Mutating a nanobody against a homing endonuclease

The target, a homing endonuclease: MENEIWKDIPGYAGIYQVSNYGRVKSLPKSYIICNKYVVTAKEKVLKQRKVKGYKIIELNHKGIARRFPVHVLVAKMFIPNPNNYTEIDHIDTDRANNKFSNLRWCTHSMNMNNPITKEKIRNIPRIKGKENPLFEGKSPDAKAVIQYDMKNNIVAKYNSVHQAARKNDFSYSCIARVCRGERKTYKKFKWSYETESNYS

The starting nanobody: EVQLVESGGGLVQAGGSLRLSCAASGFIYDTSTYYWYRQAPGKEREWVAAISHIGYPQYADSVKGRFTISRDNSKNTVYLQMNSLKPEDTAVYYCNVEQFRLFYPDEEYWGQGTQVTVSS

Computed backbone of the complex, before any changes:
């Protein structure tokens, strides 16, 4: 029988905890009502909102509200990431099921090769550029990309990694990794950003 | 500043055992994850084992059943018990800790490594 384990969320110690089952709770808190009465709020498992199938939690601290995808909290808190993967797959493809046993760190290619996901994609038009709530608020960085053959001849230029991926039906993530120097080649091509500087 | 110091490496005969230790100095969040990696001469560094703050271990296939990772949070120390050692286990073993930071980039620290040599 699996036990539910609760841990303080970093930055919210003593205020909010997340569990390995994907639940989030507020801890007991005392406060004053009408400058007169002390009231102790009991701990409470918080309601989570569903956005595009993902469960989102809003946490408040010092008058600031912040929203977090619950699966990212669970994965970062409970699942080692020795290969420094950047995506998280829901193994059963239910985006609301955030038990840590249903989550794995993965590459974009591994995520698209989930057997259940592959079946769904086969029956629906392909949509690229899915939003990640942790990266919400960042404008897409439309860096131009150059595609080279293995002899370093230029094969094509694209306005962005997204365009390169779309026009070739290739993985965005793999092209980007080659452009960043994390991978040497992809699909027997070399890929680089054009030299227009807009990063740090 | 966090510093990691590995110890417990050495020369051992095939079939023998060693216990590696990695002591962290400085502040380590209790939500940190410790990793062991190894690197043989002329080869790429490879992952060996990991342990989360809840004590949930993971192992590379090549070491499952022979190696055991454990941690002692009171001493900020992680251990790698290596049994049934093979010449293929010869490498420099590195300790790594990753500290999850919700509002900041995650922090990562590496030790200098400890040599393990397994003679046939």
């Amino acid at each position: 029988m699996e036990n539910e384990i609760w841990k303080d969320i970093p930055g919210y110690a003593g205020i909010y905890q997340v569990s390995n089952y994907g639940r989030v709770k507020s801890l007991p808190k005392s406060y004053i009502i009408c400058n007169k009465y002390v009231v102790t709020a009991k701990e409470k498992v918080l309601k989570q909102r569903k956005v595009k199938g993902y469960k989102i939690i809003e946490l408040n601290h010092k008058g600031i509200a912040r929203r977090f995808p619950v699966h990212v909290l669970v994965a970062k808190m409970f699942i080692p990431n020795p290969n420094n993967y950047t995506e998280i797959d829901h193994i059963d493809t239910d985006r609301a099921n955030n038990k840590f046993s249903n989550l794995r760190w993965c590459t974009h290619s591994m995520n698209m090769n989930n057997p259940i996901t592959k079946e769904k994609i086969r029956n629906i038009p392909r949509i690229k550029g899915k939003e990640n709530p942790l990266f919400e608020g960042k404008s897409p960085d439309a860096k131009a990309v150059i595609q080279y053959d293995m002899k370093n001849n230029i094969v094509a230029k694209y306005n962005s990694v997204h365009q390169a991926a779309r026009k070739n039906d290739f993985s965005y993530s793999c092209i980007a990794r080659v452009c960043r120097g994390e991978r040497k080649t992809y699909k027997k091509f070399k890929w680089s950003y054009e030299t227009e500087s807009n990063y740090s | 500043e966090v510093q990691l110091v590995e110890s417990g490496g050495g020369l051992v005969q095939a079939g023998g055992s060693l216990r590696l230790s990695c002591a962290a100095s400085g502040f380590i969040y209790d939500t940190s994850t410790y990793y062991w990696y190894r690197q043989a001469p002329g080869k790429e560094r490879e992952w060996v084992a990991a342990i989360s703050h809840i004590g949930y271990p993971q192992y590379a296939d090549s070491v499952k059943g022979r190696f055991t990772i454990s941690r002692d949070n009171s001493k900020n120390t992680v251990y790698l018990q290596m049994n049934s050692l093979k010449p293929e286990d010869t490498a420099v073993y590195y300790c790594n800790v990753e500290q999850f930071r919700l509002f900041y980039p995650d922090e990562e620290y590496w030790g200098q490594g400890t040599q393990v040599t397994v003679s046939s």

The target site spans helices (including Lys76, Met77, Phe78 and Phe100), strands (including Lys7, Arg66 and Phe68) and loops (notably Ile9 to Tyr12 and Ile79 to Asn83). Each chain is numbered sequentially, without an antibody scheme, and residues below are the binder's unless marked as the target's. All structures and binding outcomes here are computer predictions, not measurements.

1. Problem: Would a Ser52Val, Phe100Leu mutant bind better than the starting design? Solution: Probably not; it is predicted to fall short. Neither design settles into a reliable pose, so contacts cannot say why. The starting design remains the current lead.

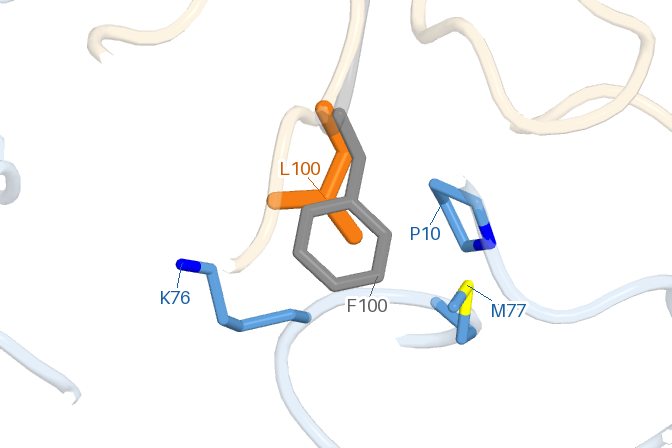
Phe100Leu, with the old side chain gray, the new one orange, and target Pro10, Lys76 and Met77 blue. Dashes in these pictures mark polar contacts in a single prediction; a bond that most other predictions lack is treated as absent in the text.

2. Problem: Do Tyr29Ser and Glu98Gln hurt binding? Solution: No, predicted binding improves greatly, and this mutant becomes the current lead. A credible pose emerges, yet neither Ser29 in CDR1 nor Gln98 in CDR3 steadily touches the target, so their contacts do not explain the gain.

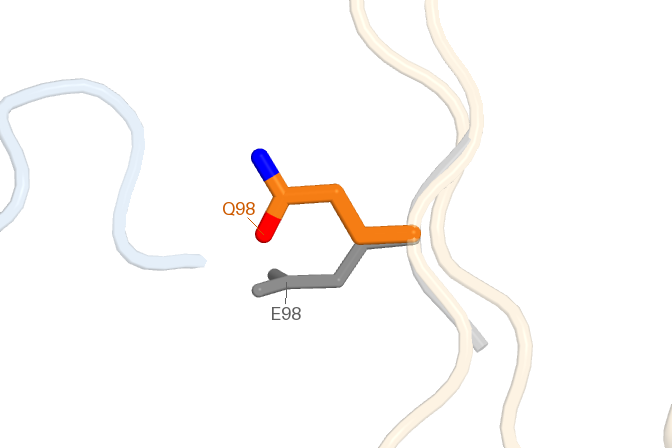
Glu98Gln, with no target residue near enough to show.

3. Problem: Imagine adding Tyr56Ser and Glu107Asp to the current lead. How would affinity compare? Solution: Predicted affinity is far lower, and both are dropped. In the lead, CDR2's Tyr56 rests against target Glu2 and Phe100, while CDR3's Glu107 has no lasting contact. The mutant cannot be placed reliably. Losing the aromatic ring is a plausible cause, though the mutations are not tested apart.

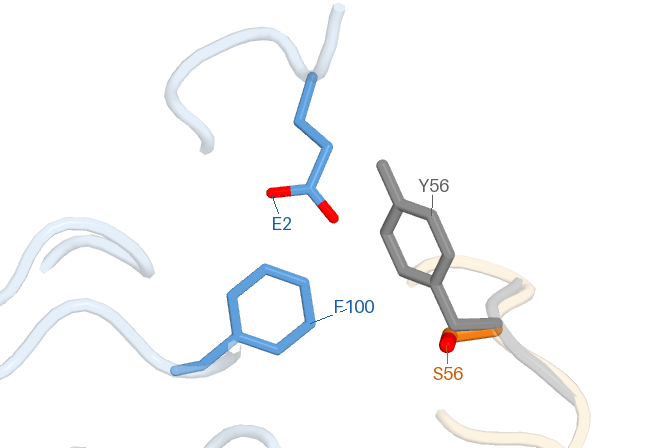
Tyr56Ser beside target Glu2 and Phe100.

4. Problem: If built, would the Thr33Phe mutant beat the current lead? Solution: Most likely; it is predicted to bind better and takes the lead. In CDR1, Thr33 reaches only target Pro80, whereas Phe33 covers target Met77, Phe78, Ile79 and Pro80. The larger ring probably fills out this hydrophobic patch. The pose shifts, and Thr31 leaves target Met77.

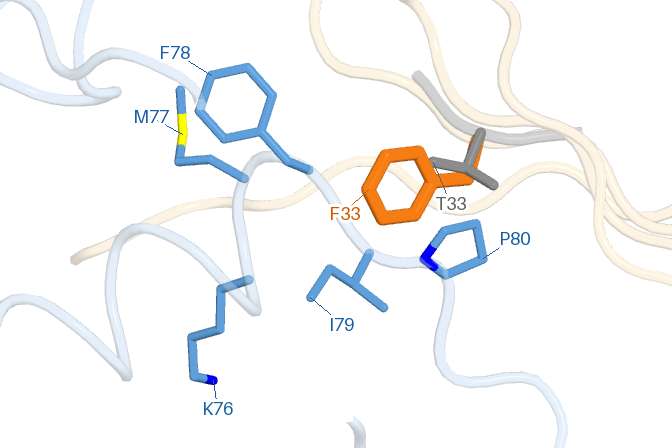
Thr33Phe with target Lys76 through Pro80.

5. Problem: Is there a binding cost to Phe100Leu with Leu102Asn? Solution: Yes, predicted binding suffers, and the lead stands. In CDR3, Phe100 lies against target Pro10, Lys76 and Met77, and leucine loses the methionine. Leu102 meets target Pro10, Tyr12 and Phe68, but asparagine only grazes the proline. Smaller or more polar side chains seem to cover this surface poorly.

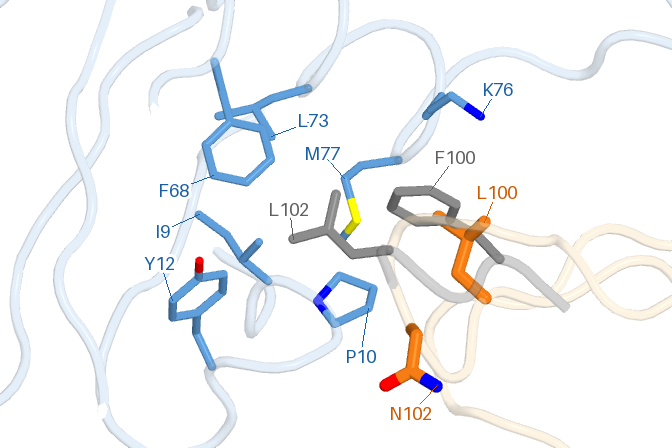
Phe100Leu and Leu102Asn among target Pro10, Tyr12, Phe68, Lys76 and Met77.

6. Problem: How would affinity compare if only Tyr35Ser and Phe100Leu were introduced? Solution: Modelled affinity is far lower, so neither is kept. CDR1's Tyr35 lies along target Pro80, Asn81 and Pro82 and hydrogen-bonds to that asparagine's backbone. Serine loses all of this, while Leu100 keeps the phenylalanine's partners. That points to the missing tyrosine without clearing Phe100Leu.

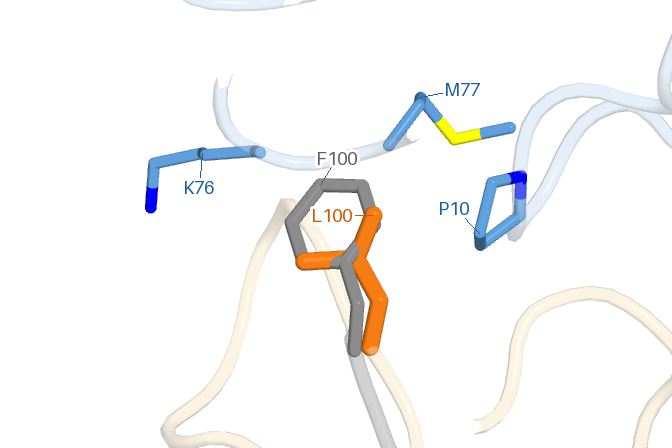
Phe100Leu near target Pro10, Lys76 and Met77.

7. Problem: Would a Phe100Gln, Phe103Tyr mutant outdo the current lead? Solution: Probably not; it is computed to bind less well and is set aside. Polar Gln100 only brushes target Pro10 and Lys76 and loses target Met77. CDR3's Phe103 contacts target Gly11, Tyr12, Arg66 and Phe68. In a shifted pose, Tyr103 gives up the first two but hydrogen-bonds to target Arg66 and makes a backbone hydrogen bond with target Asn152. The new bonds apparently do not repay the lost packing.

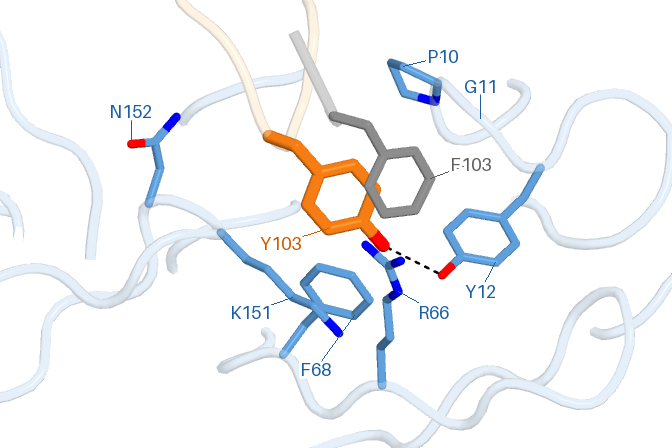
Phe103Tyr with target Gly11, Tyr12, Arg66, Phe68 and Asn152.

8. Problem: Do His53Phe and Leu102Ile harm binding? Solution: Yes, predicted binding suffers badly, and the lead is unchanged. CDR2's His53 touches target Lys7 and Phe78 and hydrogen-bonds to the backbone of target Met77. Phenylalanine cannot form that bond and keeps only the lysine, while neighbouring Ser52 and Ile54 also lose contacts. Ile102 retains the leucine's partners, so CDR2 is the likelier source of trouble.

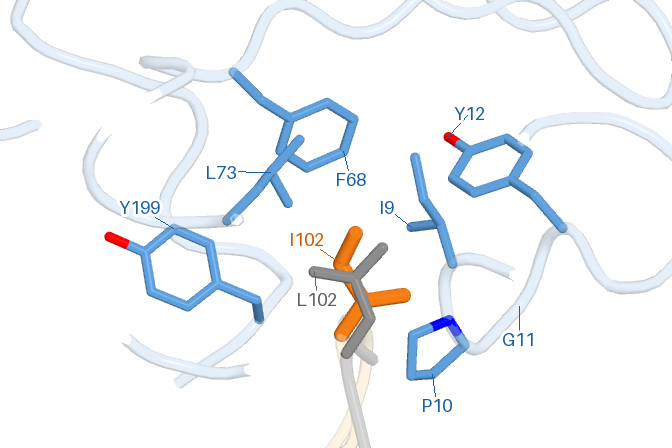
Leu102Ile beside target Pro10, Tyr12 and Phe68.

9. Problem: Picture the current lead with Thr31Asn and Phe33Arg. What happens to affinity? Solution: It is expected to fall sharply, and both are discarded. In the lead, Thr31 touches target Lys7 and Phe33 covers target Met77 through Pro80. The mutant has no dependable pose. Charged arginine probably suits that hydrophobic patch poorly, though Asn31 may contribute.

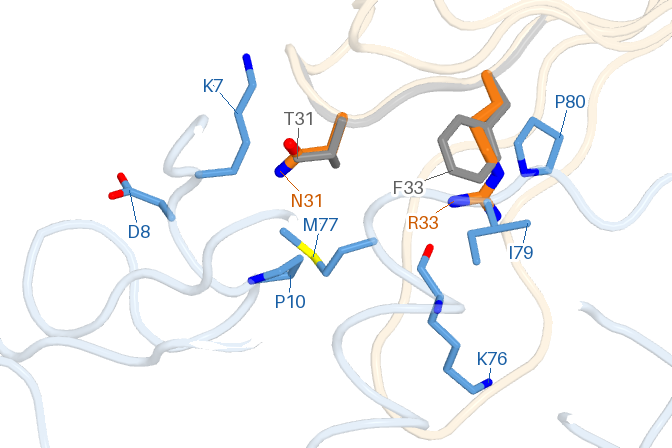
Phe33Arg and Thr31Asn with target Lys7, Met77, Ile79 and Pro80.

10. Problem: Would a Phe33Glu, Phe100His mutant bind more tightly than the current lead? Solution: Probably not; it is predicted to fall far short and is not kept. Both phenylalanines lean on target Met77 and nearby residues, and without them no convincing pose remains. Burying an acid and a polar ring there is probably costly.

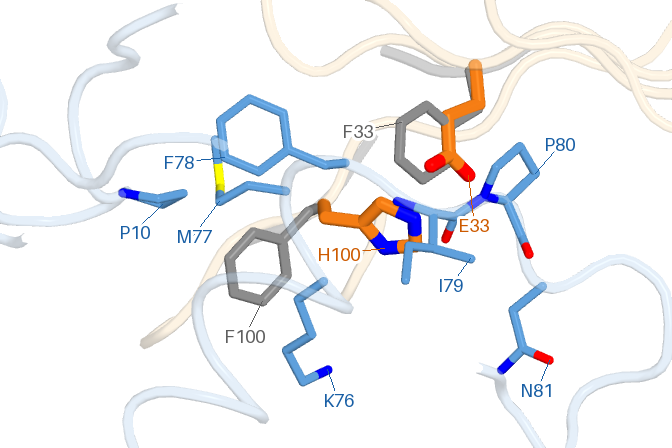
Phe33Glu and Phe100His with target Pro10 and Lys76 through Asn81.

11. Problem: Does Pro105Ser weaken binding? Solution: No, it is predicted to be essentially neutral, and the lead keeps proline. The pose shifts, but neither side chain at this CDR3 position holds a steady contact, which may explain the tolerance.

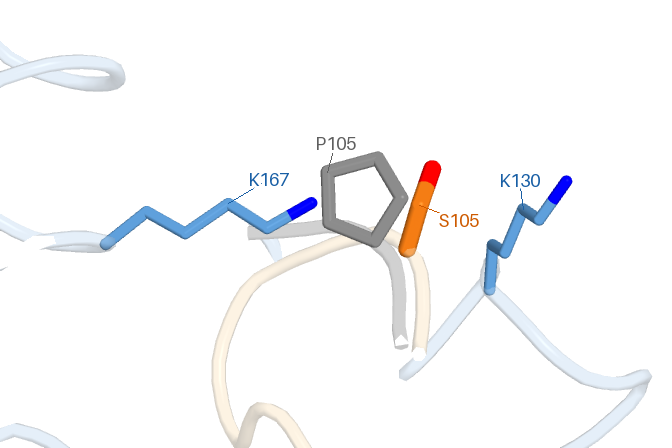
Pro105Ser with target Lys130 and Lys167.

12. Problem: Suppose a mutant differs from the current lead only by Gln98Glu. How does its affinity compare? Solution: Computed affinity is roughly unchanged, and Gln98 stays. Neither residue steadily engages the target, although the pose shifts and Gln58 leaves target Pro80. This reversal suggests that Tyr29Ser drove the second mutant's gain, with the caveat that Phe33 is now present.

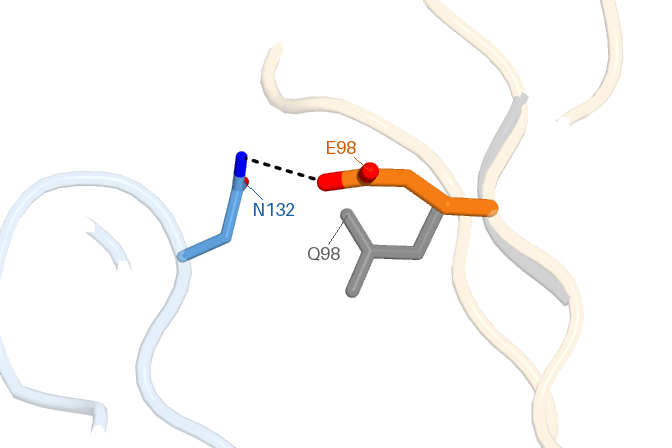
Gln98Glu with target Asn132.

13. Problem: If made, would a His53Asp, Phe103Met mutant surpass the current lead? Solution: Probably not; predicted binding is far weaker, and the lead holds. In a shifted pose, Asp53 forms a salt bridge with target Lys7 but loses target Phe78 and the bond to the backbone of target Met77. Met103 keeps target Tyr12 and Arg66 but loses target Gly11 and Phe68. Asp30 also nears the like charge of target Asp8. Together these changes seem to outweigh the new charge pairing.

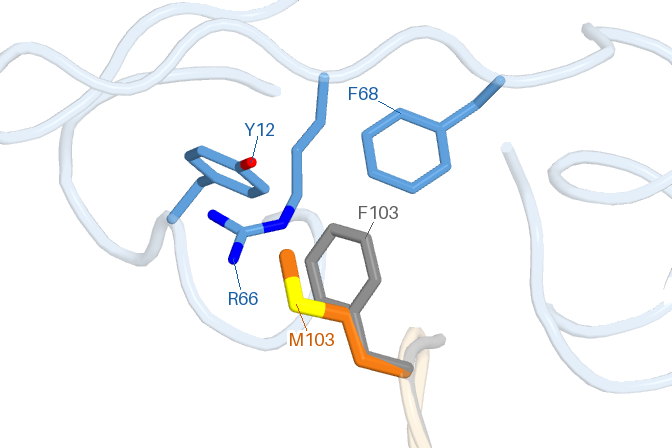
Phe103Met beside target Tyr12, Arg66 and Phe68.

14. Problem: Do Pro57Ala and Gln58Met impair binding? Solution: No, they are predicted to help, and this mutant becomes the current lead. In CDR2, position 57 has no stable contact either way. Gln58 touches target Pro80, whereas Met58 spans target Pro80 and Pro82, and Tyr56 now reaches target Pro80 too. Nonpolar methionine plausibly suits the proline rings, though Ala57 may help by relaxing the backbone.

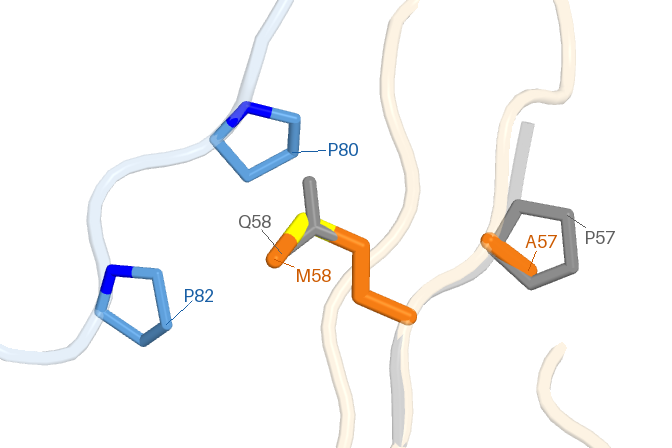
Gln58Met and Pro57Ala with target Pro80 and Pro82.

15. Problem: Where would Phe100His with Tyr104Met leave affinity? Solution: It is modelled as lower than the current lead's, so neither is retained. His100 keeps target Lys76 but loses target Pro10 and Met77, while position 104 in CDR3 has no steady partner before or after. Reduced hydrophobic packing at position 100 is the likelier cause.

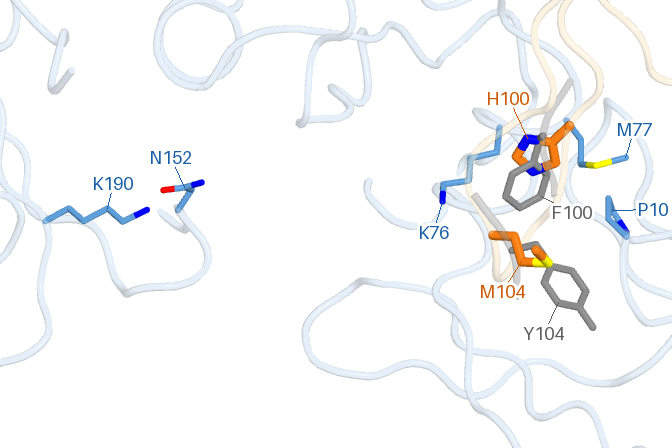
Phe100His and Tyr104Met with target Pro10, Lys76, Met77, Asn152 and Lys190.

16. Problem: Would an Ile54Gly, Phe103Tyr mutant improve on the current lead? Solution: Probably not; it is expected to bind less well and is dropped. CDR2's Ile54 nestles against target Ile5, Phe78 and Phe100, all lost with glycine. Tyr103 hydrogen-bonds to target Tyr12 and Arg66 but leaves target Gly11. The pose shifts, and His53 loses its bond to the backbone of target Met77. The added bonds seem not to offset a loosened CDR2.

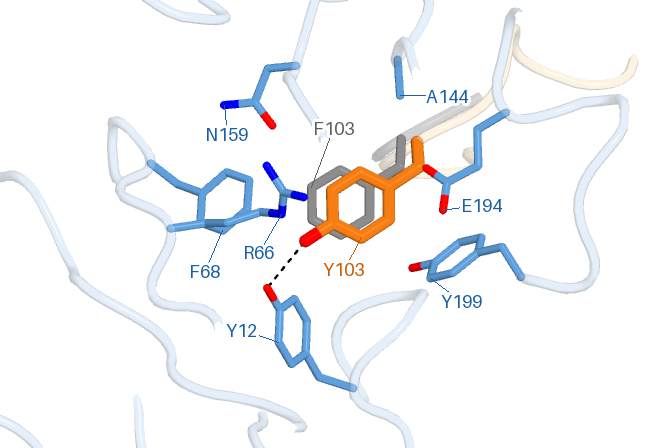
Phe103Tyr near target Tyr12, Arg66 and Phe68.

The best design overall is mutant 14, which carries Tyr29Ser, Thr33Phe, Pro57Ala, Gln58Met and Glu98Gln. Its interface is modelled with confidence, and it is predicted to bind far better than the start.

Its sequence: EVQLVESGGGLVQAGGSLRLSCAASGFISDTSFYYWYRQAPGKEREWVAAISHIGYAMYADSVKGRFTISRDNSKNTVYLQMNSLKPEDTAVYYCNVQQFRLFYPDEEYWGQGTQVTVSS

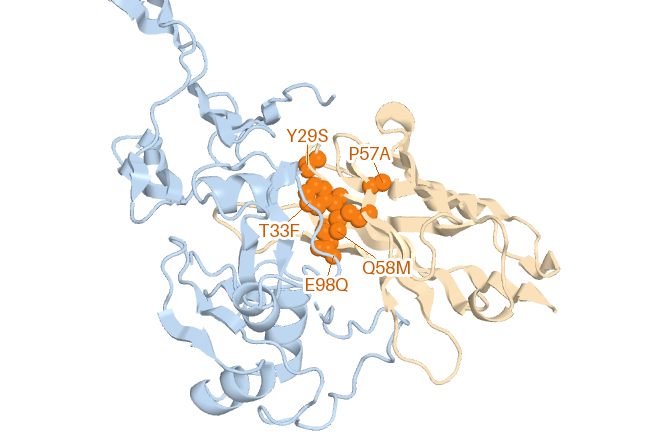
The final complex, with the target pale blue, the binder pale orange and side chains that differ from the start as orange spheres.

The predictions favor broad hydrophobic coverage of this target. Along target Met77 to Pro82, they favor aromatic Phe33 and Tyr35 and nonpolar Met58, supported by framework Trp47. His53, Tyr35 and framework Tyr37 add hydrogen bonds to the target's backbone. Bulky Ile54 and Tyr56 cover the area around target Phe100. In CDR3, hydrophobic Phe100, Leu102 and Phe103 suit the surface formed by target Pro10, Tyr12, Arg66, Phe68, Lys76 and Met77. Serine appears preferable to tyrosine at position 29 despite making no steady contact, while positions 98 and 105 tolerate the single swaps tried.

The predictions disfavor charge at position 33, shrinking residues 35, 54 or 56, replacing His53 or the binder's Phe100, and trading packing for new hydrogen bonds or salt bridges. These warnings are inferred from paired mutations, and Thr33Phe is the only gain shown in isolation.